# Shaping a nanobody against a bacterial DUF951 protein

The target was a small bacterial protein containing a DUF951 domain. Its binding site combined a loop rich in proline, histidine and cysteine, a hydrophobic patch on the neighboring strands, and charged side chains along the edge.

Target sequence: MADKEFALNDIVEMKKPHPCGENRWKIIRMGMDIRIKCQGCDHSVMIPRREFTKKLKKVLEKAE

Starting nanobody sequence: EVQLQESGGGLVQAGGSLRLSCAASGSIPSEYVTGWYRQAPGKQREVVAVIHSDGSTYYVDSVKGRFTISRDNAKNTVYLQMNSLKPEDTAVYYCNVFDLRILDDIEWGKGTLVTVSS

Modelled complex:
Amino acid sequence: MADKEFALNDIVEMKKPHPCGENRWKIIRMGMDIRIKCQGCDHSVMIPRREFTKKLKKVLEKAE
Amino acid sequence: EVQLQESGGGLVQAGGSLRLSCAASGSIPSEYVTGWYRQAPGKQREVVAVIHSDGSTYYVDSVKGRFTISRDNAKNTVYLQMNSLKPEDTAVYYCNVFDLRILDDIEWGKGTLVTVSS
Repeated sequence: MADKEFALNDIVEMKKPHPCGENRWKIIRMGMDIRIKCQGCDHSVMIPRREFTKKLKKVLEKAE
Repeated sequence: EVQLQESGGGLVQAGGSLRLSCAASGSIPSEYVTGWYRQAPGKQREVVAVIHSDGSTYYVDSVKGRFTISRDNAKNTVYLQMNSLKPEDTAVYYCNVFDLRILDDIEWGKGTLVTVSS
């Protein structure tokens, strides 16, 4: 798959939704690990960048 | 490597209560979500309630105030207390463990039937 561009404050969709049913996640930290926050329940998790890239489905909204 | 055992389903009159249990064994991840889903005949599986490893919870609107999800860490068991049951709560209820660090399901339970009669 081609790499998807993503950046801080983007809203992304992952291959599987959070168990609360929401699949809109905000990128709130960037680095070797990526922190994303579920937009439905507000829970956040730190994921290794390689795993994030593997599970990323698409970027839904670019931050300005 | 994670195994889930559900119990507590059955037949109950409207207005009644049931308590579902989901016992987990094996290697449970450090960042996870455990939850209850339900599927009524002819409908899609829907979330009912979830509890994160840090104890925070989420409920679908149709069960708020009636259902309570909780966890006993000593027993690795998640409970769903269902009060004020309605016929529309009739469904097969499934428990699930989701690993937040990989964003993928680890295991699903086999399901337990809840039937609420009027």

All structures and binding effects described here were predicted by computation, and none was measured. Residues are numbered sequentially along each chain, not by an antibody scheme.

In the starting model, the nanobody's framework and its three binding loops, CDR1 to CDR3, surrounded target Pro19 and Cys20. CDR2 also met the target's His18 and His43, while CDR3 stretched across the strands to Lys16 and Lys55. Each mutant was built on the current lead, the best design up to that point.

## CDR3 along the strands and Lys16

The first mutant changed nanobody Glu31 to Asp in CDR1, plus Arg101 to Asp and Asp104 to Glu in CDR3. Glu31 had only grazed target Val45, Arg101 had lightly brushed target Met46, Ile47, Pro48 and Glu51, and Asp104 had formed a salt bridge with target Lys16. The combination was predicted to bind far worse. No reliable bound arrangement emerged. A new negative charge near target Glu51 may have been repulsive, but the effects of the three mutations could not be separated.

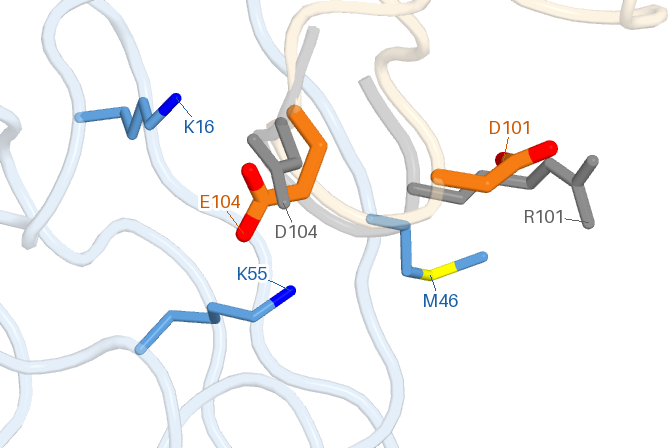
Nanobody Asp104 to Glu and Arg101 to Asp, with old side chains in gray, new ones in orange, and target Lys16, Met46 and Lys55 in blue. Dashes in these pictures mark polar contacts in a single prediction; the text goes by what most predictions agree on, which may be fewer bonds.

Next came Leu103 to Glu, at a CDR3 position that rested against target Met14, Trp25 and Ile47. This was expected to reduce affinity sharply. The nanobody could no longer be placed with confidence, probably because a carboxylate gives up favorable interactions with water when buried, and these hydrophobic neighbors offered little in return.

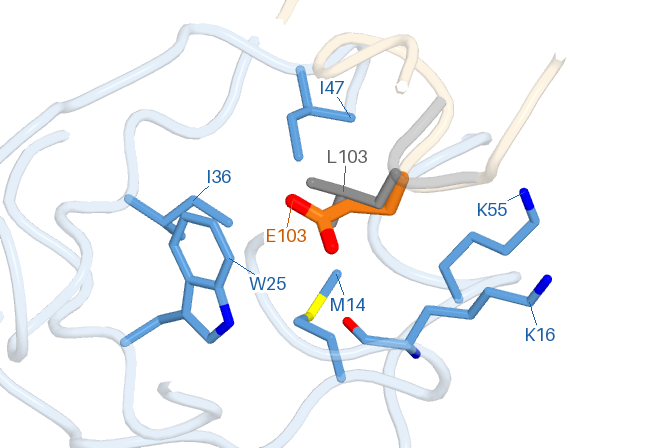
Nanobody Leu103 to Glu, near target Met14, Trp25 and Ile47.

Changing nanobody Asp105 to Leu replaced the other salt-bridge partner of target Lys16. Predicted affinity was about the same, so the starting design remained the current lead. Leu105 made no lasting target contact, and Asp104 lost its close packing against Lys16. Meanwhile, nanobody Phe98 gained contact with Lys16, and Val50 with target Cys20, which may have offset the losses.

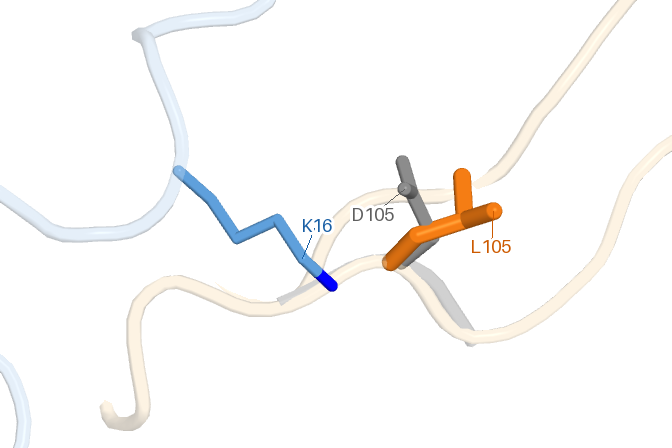
Nanobody Asp105 to Leu, beside target Lys16.

## Around the target's cysteines and Val45

One mutant combined Asp54 to Ser and Tyr58 to Glu in CDR2 with Leu100 to Phe in CDR3. Asp54 had hydrogen-bonded to target His43, Tyr58 had covered target Cys20 and Cys41, and Leu100 had leaned on target Val45. The result was expected to be a much weaker binder, and it gave no dependable model of the complex. Replacing the ring over the cysteines with a charge was one plausible cause, though either of the other mutations could have contributed.

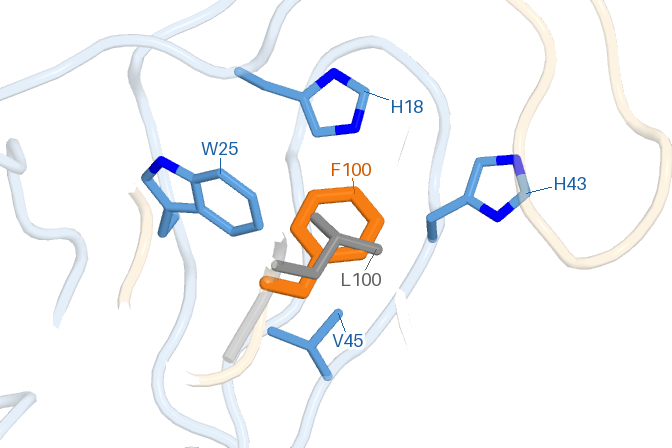
Nanobody Leu100 to Phe, among target His18, Trp25, His43 and Val45.

Another changed nanobody Tyr58 to Arg, Leu100 to Arg and Ile102 to Leu. The first two positions again faced the cysteines and Val45, while Ile102 had lain against target Glu51 and made a backbone hydrogen bond to target Lys55. Predicted binding was far worse, with no clear placement on the target. The two arginines may have been poor partners for largely nonpolar surfaces, but no single mutation could be blamed.

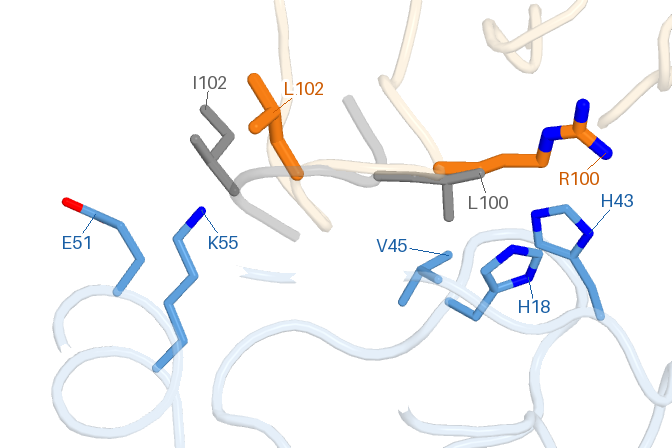
Nanobody Leu100 to Arg and Ile102 to Leu, with target Val45, Glu51 and Lys55.

Nanobody Leu100 to Ile, made alone, altered the side chain resting on target Val45 without changing its size. This mutant was predicted to bind worse. Ile100 still touched Val45, so the contacts did not explain the drop. Isoleucine branches closer to the backbone than leucine, and that shape may have suited the loop less well.

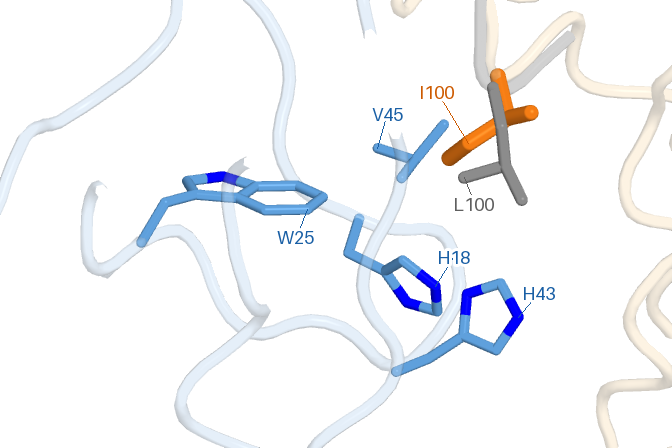
Nanobody Leu100 to Ile, near target His18, Trp25, His43 and Val45.

The next mutant carried nanobody Ile28 to Leu, Tyr58 to Trp and Asp105 to Gln. Ile28, in CDR1, had no persistent target contact, Tyr58 lay over the two target cysteines, and Asp105 paired with target Lys16. Together the mutations were expected to enhance affinity, and this mutant became the current lead.

Trp58 covered the same cysteines, Leu28 stayed out of the interface, and Gln105 only skimmed Lys16. Nanobody Phe98 gained contact with Lys16, while framework Tyr37 lost its packing against target Pro19. Tryptophan's broader ring may have covered the cysteines more fully, although it was not tested alone.

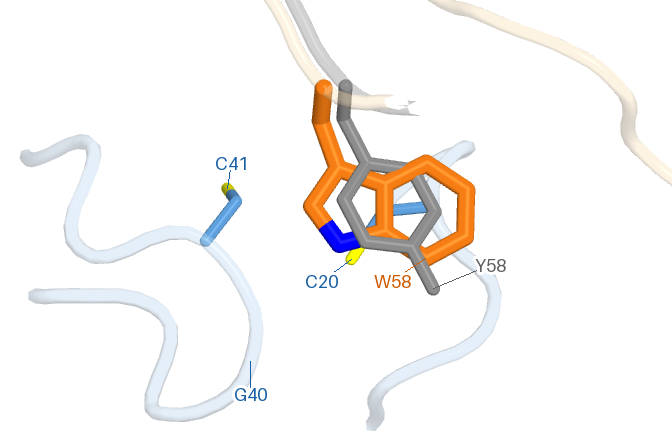
Nanobody Tyr58 to Trp, beside target Cys20, Gly40 and Cys41.

## Pro19 and the two target lysines

Nanobody Gln105 to Asp then put the original residue back where glutamine had been grazing target Lys16. The mutant was predicted to bind better and took over as the current lead, keeping Leu28 and Trp58. The salt bridge returned, suggesting that charge pairing helped here, even though leucine had been tolerated in the starting design. It also implied that the preceding gain came from Leu28, Trp58 or both.

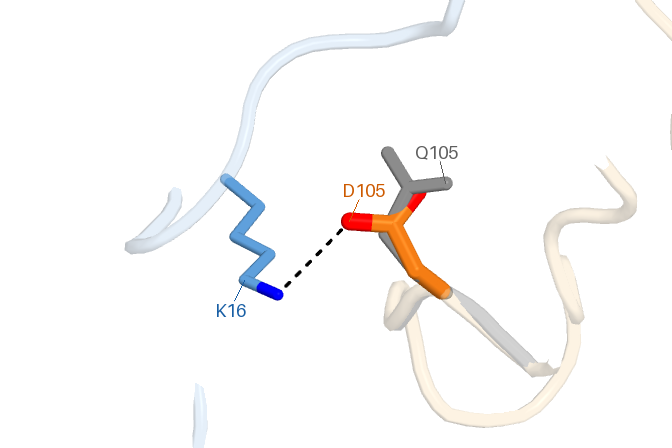
Nanobody Gln105 to Asp, next to target Lys16.

In CDR3, Phe98 to Leu replaced a ring that touched both Lys16 and Pro19 of the target. A large loss of affinity was predicted, and the complex could not be modelled with confidence. Aromatic faces pack well against proline rings and lysine's carbon chain, and the smaller leucine probably could not span both.

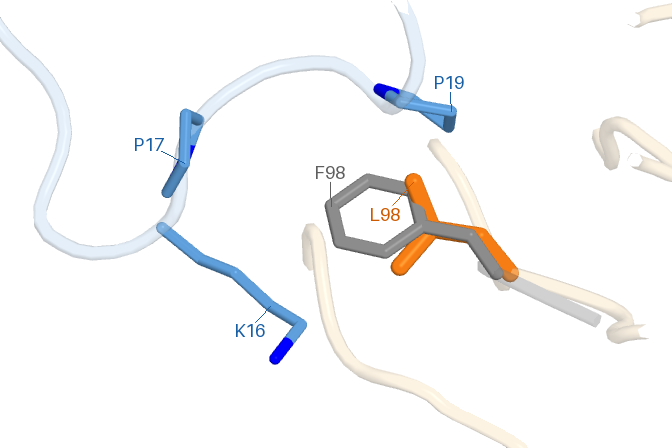
Nanobody Phe98 to Leu, with target Lys16, Pro17 and Pro19.

Thr34 to Ile in CDR1 was paired with Asp104 to Glu in CDR3. Thr34 had made no consistent target contact, whereas Asp104 had lain against target Lys16 and formed a salt bridge with it. This mutant was expected to be a stronger binder, and both mutations entered the current lead.

Glu104 formed salt bridges with both Lys16 and Lys55 of the target and rested against the latter, while Ile34 remained outside the interface. Glutamate's extra carbon plausibly supplied the reach, though an indirect contribution from Ile34 could not be excluded. The same Asp104 to Glu mutation had appeared in the first mutant, a reminder that a combination says little about any one member.

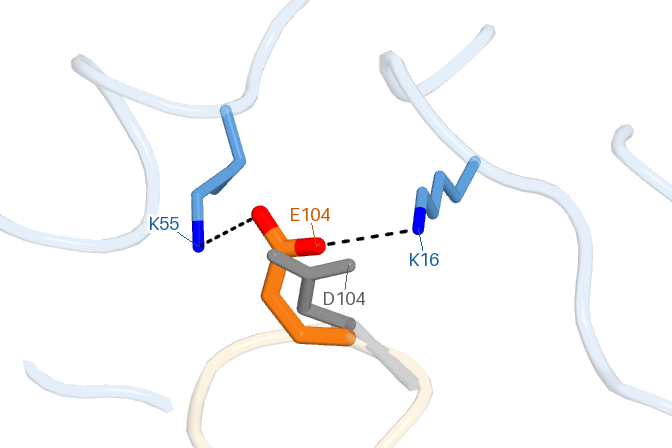
Nanobody Asp104 to Glu, with target Lys16 and Lys55.

## The strand surface around Trp25 and Met46

Nanobody Ser56 to Ala came together with Leu103 to Arg. In the current lead, Ser56 of CDR2 hydrogen-bonded to target His43, and Leu103 still sat on target Met14, Trp25 and Ile47. The pair was expected to reduce affinity greatly, and no trustworthy binding arrangement was found. As with glutamate earlier, a charge on the hydrophobic patch was a likely problem, but losing the serine hydroxyl may also have mattered.

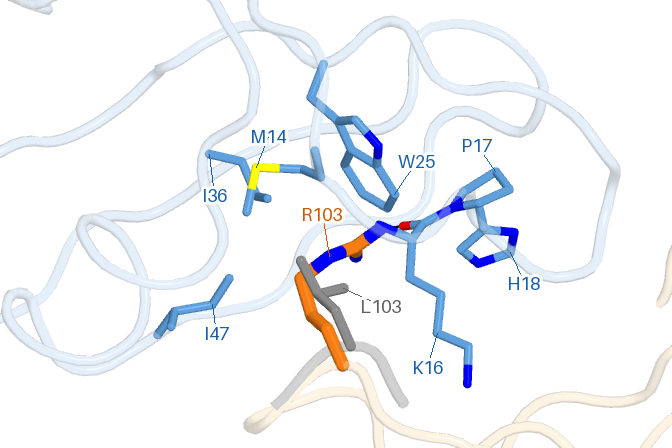
Nanobody Leu103 to Arg, near target Met14, Trp25 and Ile47.

Nanobody Arg101 to Phe changed a residue that by now hydrogen-bonded to the backbone of target Met46 and touched target Pro48. The prediction was for a weaker binder. Phe101 settled against target Val45 and Met46, but its ring could not donate that hydrogen bond, and the new packing apparently did not compensate.

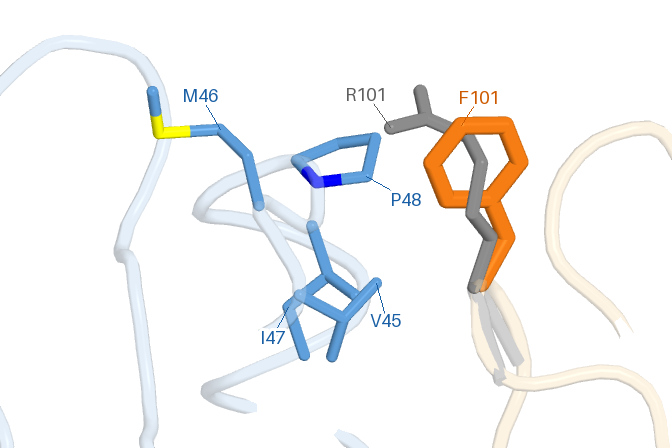
Nanobody Arg101 to Phe, alongside target Val45, Met46, Ile47 and Pro48.

Leu103 to Met revisited the nanobody position facing target Met14, Trp25 and Ile47. Expected affinity was essentially unchanged, and the current lead kept leucine. Met103 preserved those contacts and also reached target Lys55. Set beside the glutamate and arginine mutants, this suggested that the patch accepted some variation in shape as long as the side chain stayed hydrophobic.

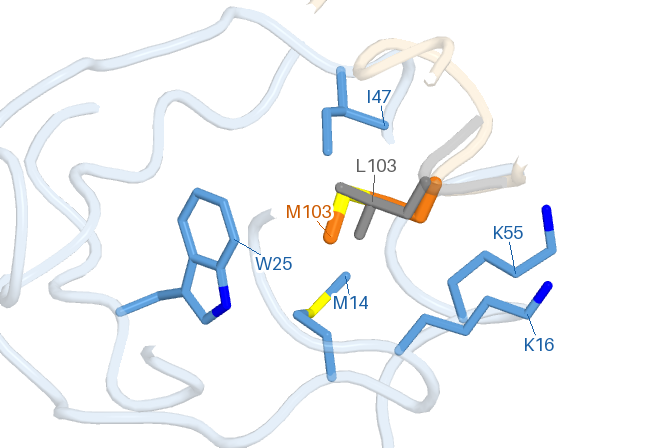
Nanobody Leu103 to Met, with target Met14, Trp25, Ile47 and Lys55.

A triple mutant introduced nanobody Val50 to Ile, Leu100 to Met and Asp105 to Glu. Val50, in CDR2, had touched target Pro19, Leu100 had contacted target Val45, and Asp105 had paired with target Lys16. It was predicted to bind worse.

Ile50 added contact with target Cys20, and Met100 added target His18 and Trp25. However, Glu105 scarcely met Lys16, nanobody His52 lost its packing against His18, and Ser56 lost its hydrogen bond to target His43. The added packing may have come at the expense of better-placed interactions, though the responsible mutation was not isolated.

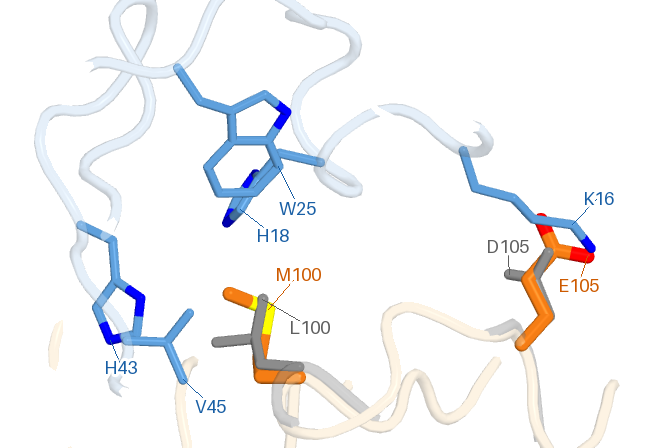
Nanobody Leu100 to Met and Asp105 to Glu, with target Lys16, His18, Trp25 and Val45.

## CDR2 beside target His43

Nanobody Asp54 to Met replaced a residue that made only glancing contact with target His43 in the current lead. Predicted affinity fell steeply, and the nanobody had no well-defined position on the target. So faint a contact did not explain the loss. Aspartate often stabilizes tight turns, so it may have been holding CDR2 in shape.

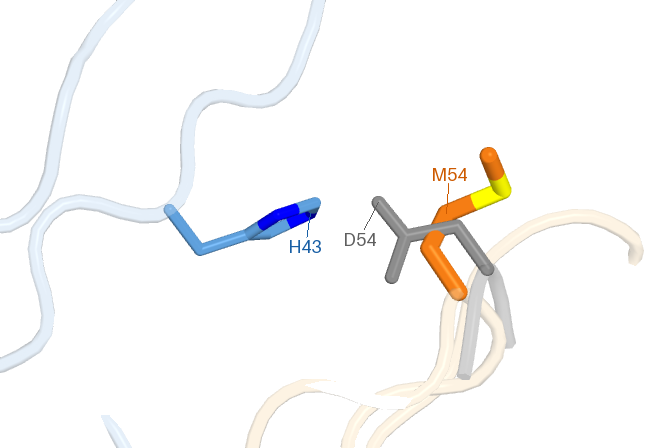
Nanobody Asp54 to Met, near target His43.

Nearby, Ser56 to Leu exchanged the hydroxyl that bonded to target His43 for a larger, nonpolar group. This mutant was expected to be a far weaker binder. Leu56 lay against His43, and nanobody Asp54 picked up a hydrogen bond to that histidine. The new arrangement seemed a poor substitute for a small polar residue at position 56.

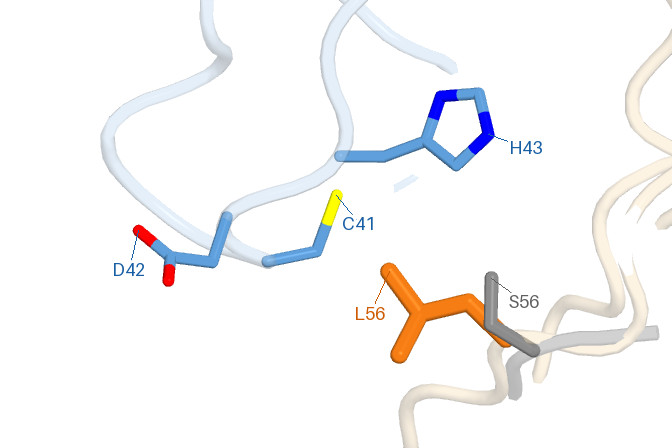
Nanobody Ser56 to Leu, beside target Cys41, Asp42 and His43.

## The whole interface

The best design overall carried four mutations relative to the start: Ile28 to Leu, Thr34 to Ile, Tyr58 to Trp and Asp104 to Glu. It was predicted to bind far better than the starting nanobody, and its interface was modelled with confidence.

Final nanobody sequence: EVQLQESGGGLVQAGGSLRLSCAASGSLPSEYVIGWYRQAPGKQREVVAVIHSDGSTWYVDSVKGRFTISRDNAKNTVYLQMNSLKPEDTAVYYCNVFDLRILEDIEWGKGTLVTVSS

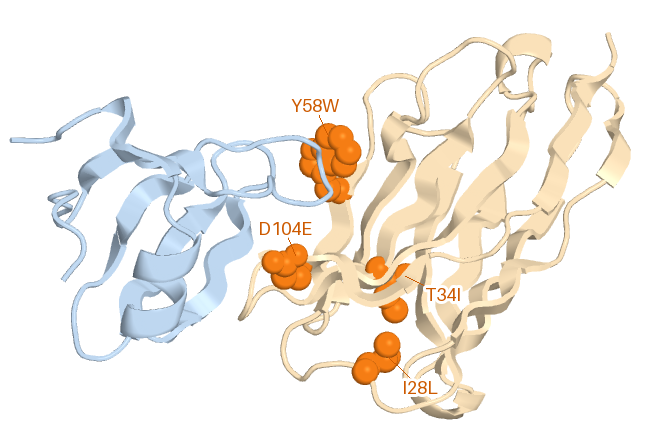
The final complex, with the target in pale blue, the nanobody in pale orange, and side chains that differ from the start as orange spheres.

The predictions favored a binder with aromatic side chains on the target's loops: Phe98 against Lys16 and Pro19, and a ring at position 58, tryptophan in the best design, over Cys20 and Cys41. On the target's strands, they favored binder Leu100 against Val45, and leucine or methionine at position 103 against Met14, Trp25 and Ile47. Binder Val33, Tyr37, Val47 and His52 also lined the site but were never varied.

Around that core, the preferred binder residues were polar. Ser56 bonded to target His43, Arg101 to the backbone of target Met46, Glu104 to both target lysines, and Asp105 to Lys16. The predictions argued against charge at position 103 and, less directly, at 58 and 100. They also disfavored a smaller side chain at 98, isoleucine at 100, and hydrophobic replacements for Asp54, Ser56 or Arg101.